An asparagine in a loop of the target, an Fe-S oxidoreductase from Microbacteriaceae, marks this binding site. It is met by both CDR1 and CDR2 of the starting nanobody, and just beyond it runs a stretch rich in proline and arginine.

Target (possibly one domain of the protein): MNPLKRVFLDSPISRLGYHAATAVGLAVGVPLSTGRVEVHDGLIVCRGLPKWAFRRGGTCVGRVYLTRDVVGERVFRHERVHVEQWKRYGFLFPPLYWLAGFDPLKNRFEIEAGLEDGNYLPPRRRPAAREQRAAEGPPTDH

Starting nanobody: QVQLVESGGGLVQAGGSLRLSCAASGSDLDGLSTGWYRQAPGKQRELVAAIAYRYGIEYADSVKGRFTLSRDNAKNTVYLQMNSLKPEDTAVYYCNVEFDKPYWGQGTQVTVSS

Predicted structure:
């Protein structure tokens, strides 16, 4: 095994990078979310970011998911994989992400996190409408 | 709470065209994944066309080149232009928006006669 990988990957050093990224994510996300901060299974969700400050729909920095308002268990599942990637790679994650390429459908980190869950690809098949209505509650009168 | 109102379905002869509309309220479609799925009797809902908000527009292989998805952000409405319709396109078409959970319209019937 490469001794440098043991020092920099999934290590105290990579965890330091993960905690530093989390601190940055909170420093940006909490003020911009106007107090809309939620926790979902270890993911800190800063939602409601304004369009002028955050044009992309979401990004994960450490354990902090910054979003305009793209939420829900599918996307949270995707972003929790990014949390584990931050823990593993730490400070190396941003450059490694860049080196993996700018086509998200071919980026190994996005593929690992799930392209459908991350809103890079729509799911090809969905449950029947009857099953979805039960999960959504009663229809509106309009 | 997101509400979706679909329109534009109906009966059309093979080779014809229809334009489906889905007007959304309760959320801004700009920045959300949205699109169309269809369900024939006895089958699951399957993708027709959708905007994946982090990437772009994806079409089912069976409709590429015939259907065009578009969105009008000012009207908060997504459209599906369906050209060169075939009898196998017959289904109930559902508008979908992914926000805090999946939201669906009531569905609009599209029937293509041979």
């Amino acid at each position: 095994m490469n001794p440098l990988k043991r020092v920099f990957l999934d290590s105290p050093i990579s965890r330091l990078g993960y905690h530093a990224a989390t601190a940055v994510g909170l420093a940006v996300g909490v003020p911009l979310s106007t107090g809309r901060v939620e926790v979902h299974d270890g993911l800190i969700v800063c939602r409601g970011l304004p369009k002028w400050a955050f044009r992309r729909g979401g990004t994960c920095v450490g354990r902090v998911y910054l979003t305009r308002d793209v939420v829900g268990e599918r996307v949270f599942r995707h972003e929790r994989v990014h949390v584990e990637q931050w823990k593993r790679y730490g400070f190396l994650f941003p450059p490694l992400y860049w080196l993996a390429g700018f086509d998200p459908l071919k980026n190994r980190f996005e593929i690992e996190a799930g392209l459908e869950d991350g809103n890079y690809l729509p799911p090809r098949r969905r449950p029947a409408a009857r099953e979805q209505r039960a999960a959504e509650g009663p229809p509106t009168d309009h | 709470q997101v509400q979706l109102v679909e329109s534009g379905g109906g009966l059309v002869q093979a080779g014809g065209s229809l334009r489906l509309s889905c007007a959304a309220s309760g959320s801004d479609l700009d920045g959300l994944s949205t699109g169309w799925y269809r369900q024939a009797p006895g089958k699951q809902r399957e993708l027709v066309a959708a905007i994946a908000y982090r990437y772009g527009i994806e079409y089912a292989d069976s409709v590429k080149g015939r259907f065009t998805l578009s969105r009008d952000n000012a009207k908060n409405t997504v459209y599906l232009q369906m050209n060169s319709l075939k009898p196998e396109d017959t289904a109930v078409y559902y508008c979908n928006v992914e926000f805090d959970k999946p939201y669906w319209g009531q569905g609009t019937q599209v029937t293509v006669s041979s």

Every structure and binding effect described here is computed, and none has been measured. Numbering is sequential along each chain, not by an antibody scheme.

The asparagine is target Asn119, and the nanobody's framework lies along target Pro122 to Ala129. Each mutant is compared with the template, the best design up to that point. Edits are always in the binder, and target residues are marked as such.

## Mutant 1

Problem: What does T34V/F99D, in CDR1 and CDR3, do to the starting design?

Solution: It brings a large predicted loss, with no reliable binding pose. Thr34 has no stable target contact, while Phe99 rests against target Asp69. Asp99 would replace that ring with a like charge, a plausible source of repulsion, though the edits are not tested separately.

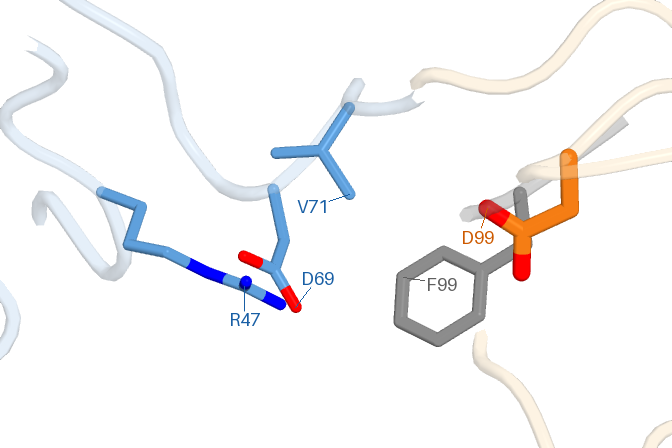
F99D near target Arg47, Asp69 and Val71, with the old side chain gray, the new one orange and the target blue. These views use one predicted model apiece and draw its polar contacts as dashes; the description keeps to bonds found in a majority of the models.

## Mutant 2

Problem: How does D30N/Y55I, in CDR1 and CDR2, fare?

Solution: The calculation strongly disfavors it and cannot place the binder with confidence. Asp30 only grazes target Lys51 and Arg68, whereas Tyr55 packs against target Pro104, Leu105 and Tyr120. Asn30 gives up a complementary charge, and Ile55 may lack the flat surface to cover that patch.

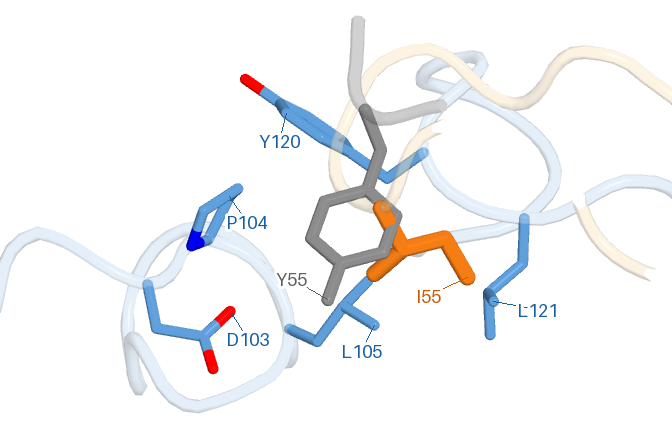
Y55I, overlaid on the template's pose, near target Pro104, Leu105 and Tyr120.

## Mutant 3

Problem: What follows from S33E/Y53F, again in CDR1 and CDR2?

Solution: The mutant is far inferior by the score, and its pose is uncertain. Ser33 hydrogen-bonds to target Asn119, where glutamate may be too long to fit. Tyr53 bonds to the backbone of target Gly57, and phenylalanine has no hydroxyl to offer.

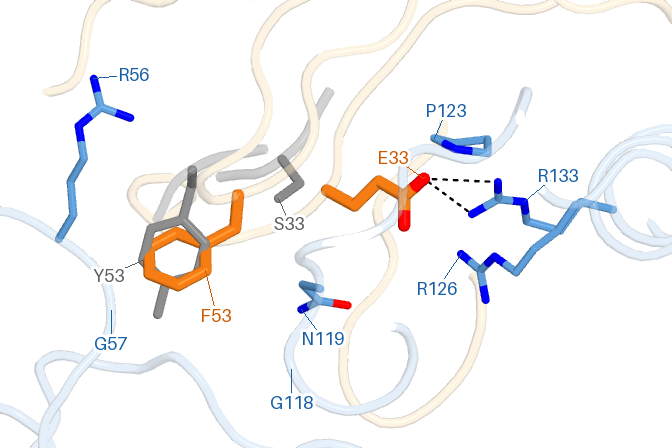
Y53F and S33E near target Arg56, Gly57 and Asn119.

## Mutant 4

Problem: What happens when Y53F/F99D are paired?

Solution: A large predicted loss results, without a dependable pose. The pair removes both the Tyr53 hydroxyl near target Gly57 and the ring against target Asp69. Neither edit has appeared alone, so the blame cannot be divided.

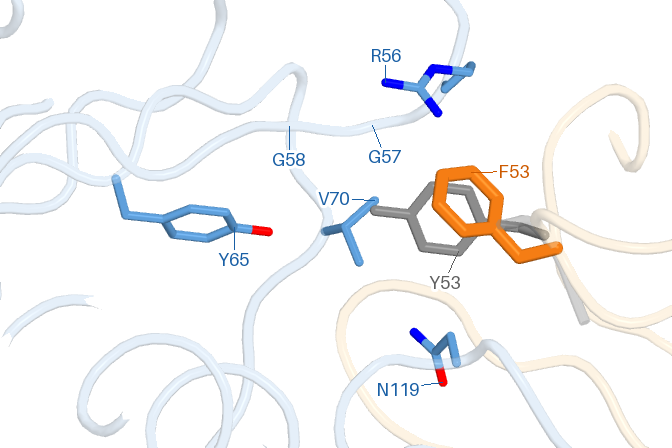
Y53F near target Gly57, Val70 and Asn119.

## Mutant 5

Problem: Does Y55L/N96S, in CDR2 and CDR3, suit the site?

Solution: It is heavily disfavored by the calculation, which settles on no pose. Asn96 merely brushes target Arg126, making the loss of Tyr55 the likelier cause. Leucine is hydrophobic, but may not match a ring against target Pro104 and Tyr120.

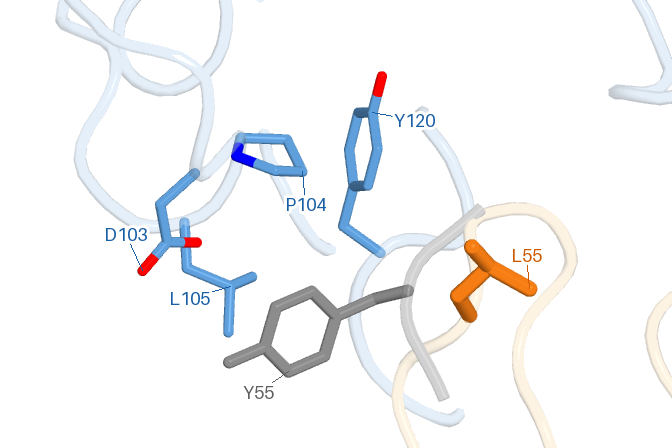
Y55L near target Pro104, Leu105 and Tyr120.

## Mutant 6

Problem: L32F/R54Y adds rings to CDR1 and CDR2; with what effect?

Solution: The predicted loss is large, and no trustworthy complex emerges. Leu32 hardly reaches target Val70. Arg54, however, forms a salt bridge with target Glu79, bonds to the backbones of target Gly58 and Asn119, and packs against target Tyr120. Tyrosine cannot supply the charge.

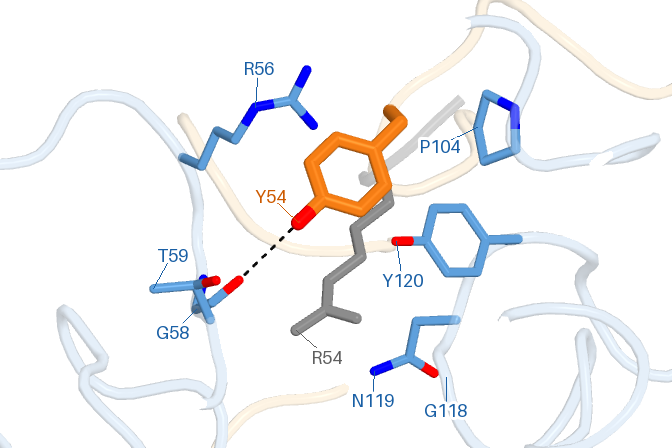
R54Y near target Gly58, Asn119 and Tyr120.

## Mutant 7

Problem: How does Y55M/K101F, in CDR2 and CDR3, compare?

Solution: By the score it is much inferior, with no convincing placement. Lys101 has no lasting target contact, so suspicion falls on Met55. Even a flexible hydrophobic chain seems a poor substitute for tyrosine on target Pro104, Leu105 and Tyr120.

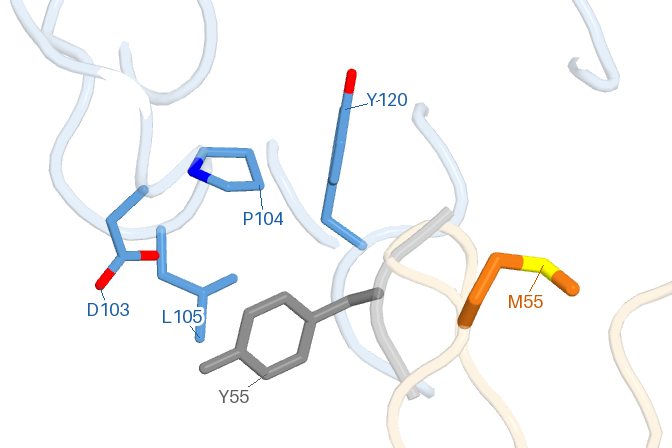
Y55M, overlaid on the template's pose, near target Pro104, Leu105 and Tyr120.

## Mutant 8

Problem: What comes of R54M/Y103N, in CDR2 and CDR3?

Solution: The calculation disfavors it sharply and leaves the pose unresolved. Tyr103 makes no consistent contact with the target. Methionine keeps much of the length of Arg54 but cannot pair with target Glu79, which suggests that reach alone is not enough.

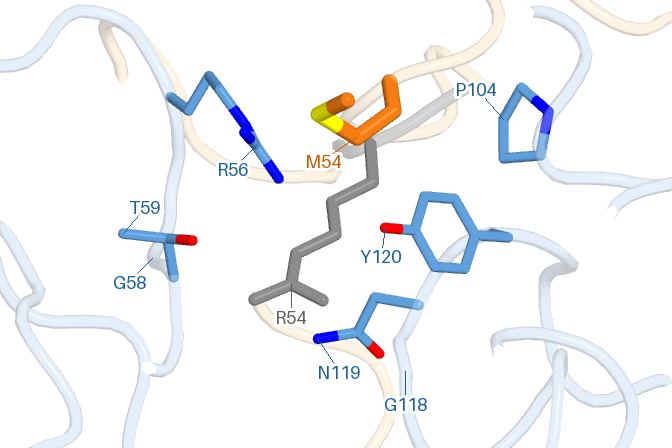
R54M near target Gly58, Asn119 and Tyr120.

## Mutant 9

Problem: How does F99W/P102D, both in CDR3, fare?

Solution: It is a predicted gain and becomes the template. Where Phe99 only packed against target Asp69, Trp99 hydrogen-bonds to its backbone, as an indole NH allows. Pro102 made only glancing contacts; Asp102 forms a salt bridge with target Arg126 and a hydrogen bond with target Gln132, although it lies near the like charge of target Glu136. Elsewhere, Glu98 gains a bond to target Asn119, and Glu46 loses its salt bridge to target Arg125. Either edit could account for the gain.

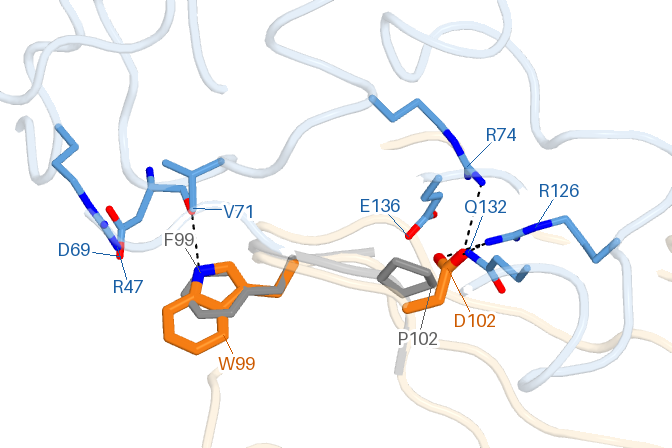
F99W and P102D near target Asp69, Arg126, Gln132 and Glu136.

## Mutant 10

Problem: What does Y53T/E58N, both in CDR2, do to this template?

Solution: The score is essentially unchanged, and the template stays. Thr53 gives up tyrosine's packing on target Arg56, Gly57 and Val70, but still touches target Asn119 and bonds to it backbone to backbone. Asn58 keeps target Pro122 while losing target Leu121. The ring at 53 appears dispensable.

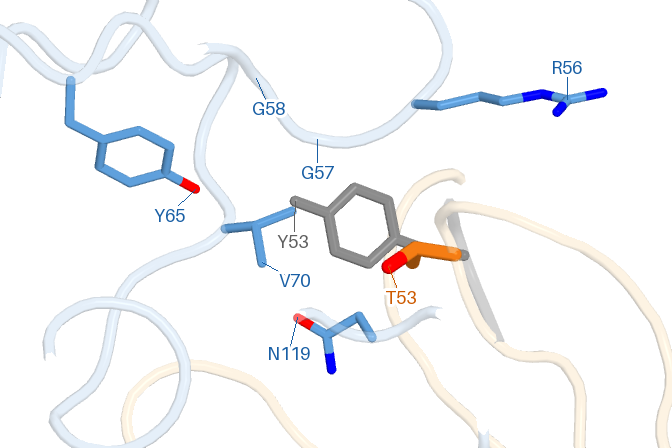
Y53T near target Gly57, Val70 and Asn119.

## Mutant 11

Problem: Y53V/D102P shrinks a CDR2 residue and restores the CDR3 proline; what results?

Solution: The mutant is superior by the score and takes over as the template, carrying Val53 and Trp99. Val53 packs only against target Asn119. Pro102 surrenders the bonds to target Arg126 and Gln132, but also removes the charge beside target Glu136. Glu98 loses its bond to target Asn119, while Arg54 now packs on that residue, Gln39 meets target Ala128, and Arg45 bonds to the backbone of target Pro127. The binder may seat better overall, though neither edit can be credited alone.

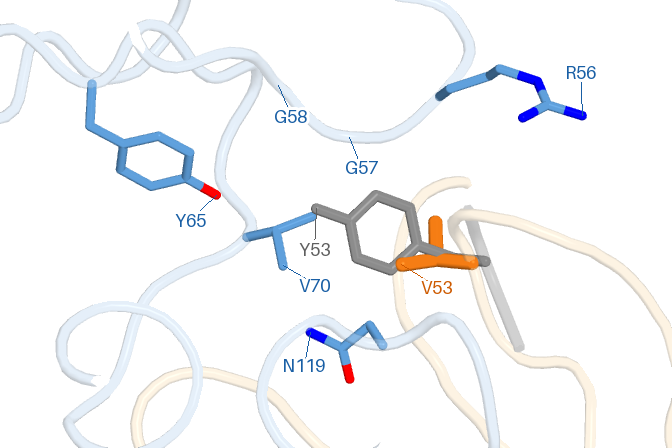
Y53V near target Gly57, Val70 and Asn119.

## Mutant 12

Problem: What is the effect of S33H/R54Y, in CDR1 and CDR2?

Solution: It is strongly disfavored by the calculation. His33 packs against target Pro122 instead of bonding to target Asn119. Tyr54 still reaches target Gly58 and Tyr120, but loses the salt bridge to target Glu79 and the backbone bond to target Asn119. Ala52 also leaves target Tyr120 and Leu121. A new salt bridge from Asp28 to target Lys51 evidently does not compensate.

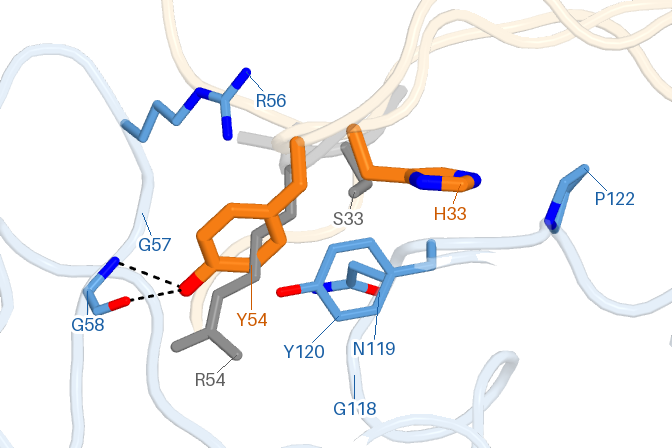
R54Y and S33H near target Gly58, Asn119, Tyr120 and Pro122.

## Mutant 13

Problem: How does the template respond to D100S/Y103T in CDR3?

Solution: It suffers a large predicted loss. Asp100 only skims target Val71 to Glu73, Ser100 packs against target Arg74, and neither residue at 103 holds a steady contact. Trp99 gains contacts with target Arg74, Leu121 and Pro122, while Asp30, Gln39 and Arg45 each lose one. The edited residues' own contacts do not explain the drop; CDR3 may change shape.

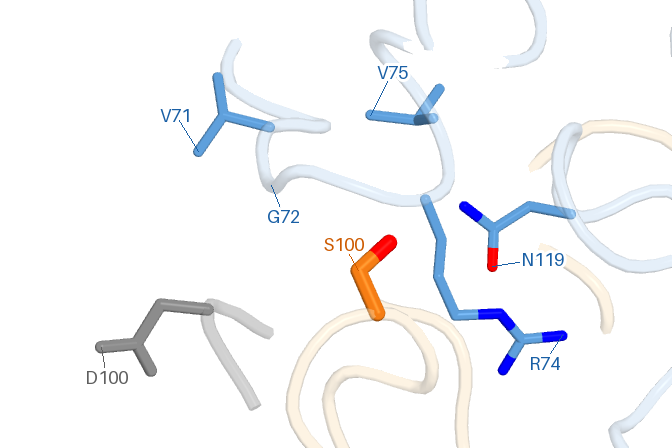
D100S near target Val71, Gly72 and Arg74, with the template overlaid on the new pose.

## Mutant 14

Problem: Where does the conservative pair A52S/E98D, in CDR2 and CDR3, lead?

Solution: The mutant is inferior by the score, and the pose shifts. Ser52 trades alanine's packing on target Tyr120 and Leu121 for a bond to the backbone of target Asn119. Glu98 forms salt bridges with target Arg74 and Arg126, but Asp98 holds neither, probably because it is one carbon shorter. Tyr37 also loses its packing on target Arg126.

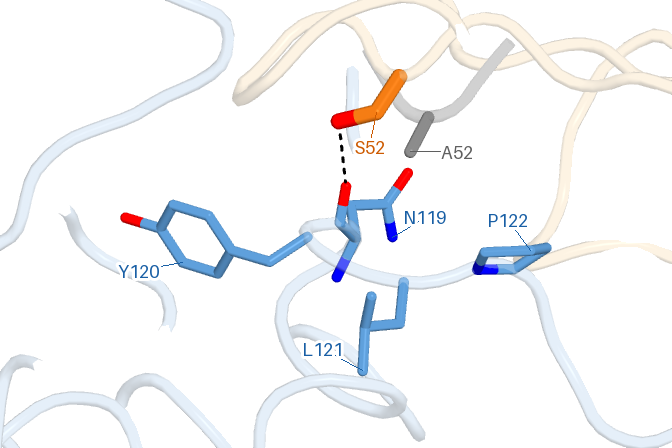
A52S near target Asn119, Tyr120 and Leu121.

## Mutant 15

Problem: What does W99D/K101G do in CDR3?

Solution: The calculation disfavors it by a wide margin. Trp99 packs against target Asp69 and bonds to both its backbone and side chain, whereas Asp99 only grazes target Val71. Gly101 loses just a faint contact with target Pro139, though it may loosen the loop. Every mutant with Asp99 has fared badly, consistent with a poor match to an acidic neighbor.

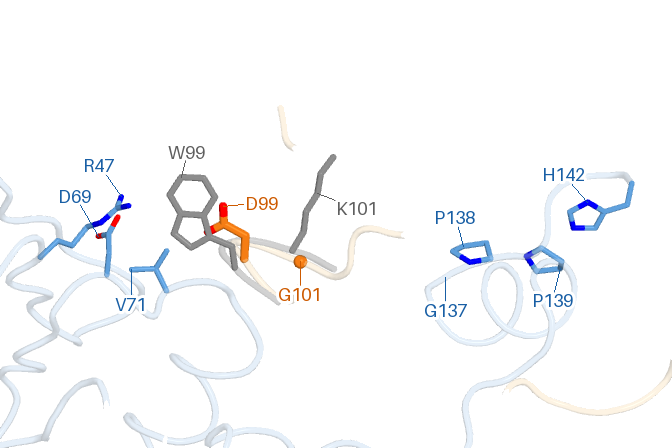
W99D and K101G near target Asp69, Val71 and Pro139.

## Mutant 16

Problem: How does L32Y/Y55T, in CDR1 and CDR2, compare?

Solution: It gives a large predicted loss and no credible pose. Leu32 scarcely meets target Asp69, and threonine is probably too small to span the target patch under Tyr55. All replacements of Tyr55 have ended this way, each with a different partner edit, which points to a need for the ring.

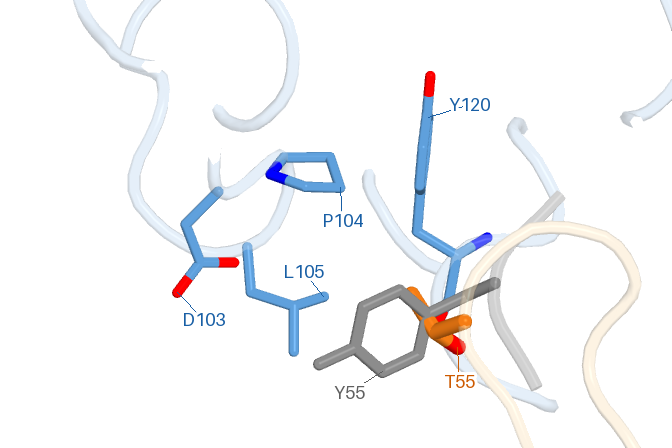
Y55T near target Pro104, Leu105 and Tyr120.

## Mutant 17

Problem: What comes of W99Y/P102F, both in CDR3?

Solution: The calculation rates it about level with the template, which is retained. Tyr99 packs against target Asp69 and hydrogen-bonds to it and to target Arg47, so it seems able to stand in for tryptophan. Phe102 adds packing on target Arg74, Pro123 and Pro127. These gains may be offset as Glu98 loses its salt bridge to target Arg126 and Arg45 its bond to target Pro127.

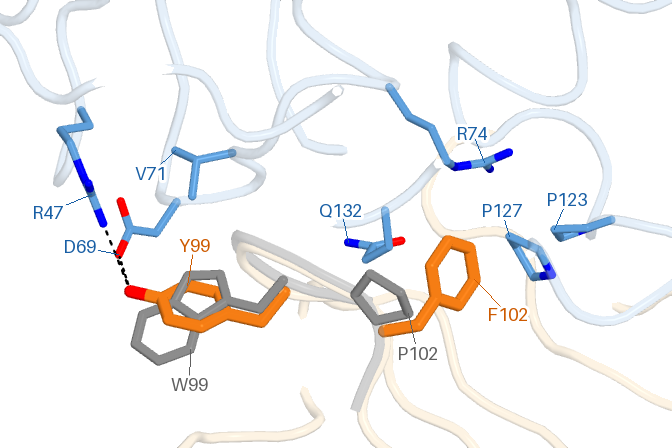
W99Y and P102F near target Arg47, Asp69, Arg74, Pro123 and Pro127.

## Mutant 18

Problem: S33P/V53Y puts proline in CDR1 and returns tyrosine to CDR2; how does it fare?

Solution: By the score it is far inferior. Tyr53 touches much more than valine, bonding to the backbone from target Arg56 to Gly58 and packing on target Val70. Yet Pro33 only packs against target Asn119 where serine hydrogen-bonded, and Arg54 loses its backbone bond and packing there. Earlier templates tolerate Tyr53, so proline is the likelier cause.

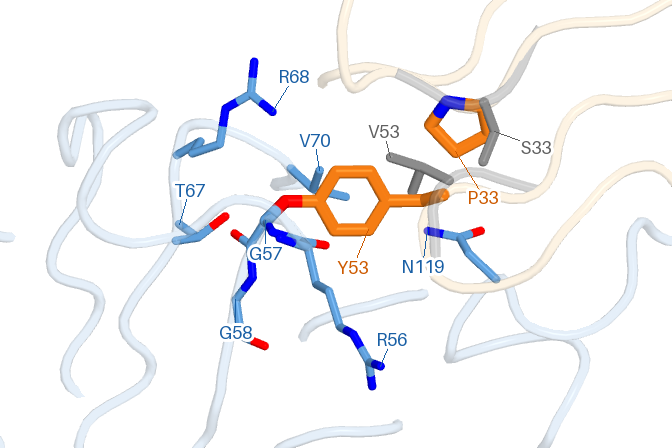
V53Y and S33P near target Arg56, Gly57, Gly58 and Asn119.

## What the target asks of a binder

The best design is mutant 11, which differs from the start by Y53V/F99W. It is far superior by the score, and its interface is predicted with confidence.

Final nanobody: QVQLVESGGGLVQAGGSLRLSCAASGSDLDGLSTGWYRQAPGKQRELVAAIAVRYGIEYADSVKGRFTLSRDNAKNTVYLQMNSLKPEDTAVYYCNVEWDKPYWGQGTQVTVSS

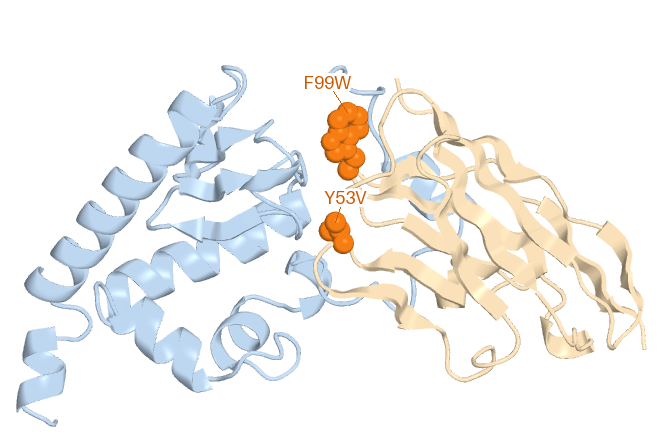
The final complex, with the target pale blue, the binder pale orange and the side chains that differ from the start as orange spheres.

Because all edits came in pairs, the preferences of single positions are inferences. Around target Asn119, the predictions favor a small hydrogen-bonding Ser33, a compact Val53, and Arg54, whose long, positive side chain reaches target Glu79. They favor Ala52 against target Tyr120 and Leu121, and the Tyr55 ring on target Pro104, Leu105 and Tyr120.

In CDR3, they favor an acid at 98 long enough to reach target Arg74 and Arg126, and an aromatic hydrogen-bond donor, tryptophan or tyrosine, at 99 beside target Asp69. Position 102 appears tolerant. Framework Tyr37, Gln39, Arg45, Leu47 and Trp104 hold target Pro122 to Ala129, and Asp30 pairs with target Lys51 and Arg68 in the final model.

The predictions argue against an acid at 99, an uncharged residue at 54, a nonaromatic one at 55, bulk or proline at 33, and changing Asp100 and Tyr103 together. They also give no reason to chase extra contacts that come at the expense of those around target Asn119 and Arg126.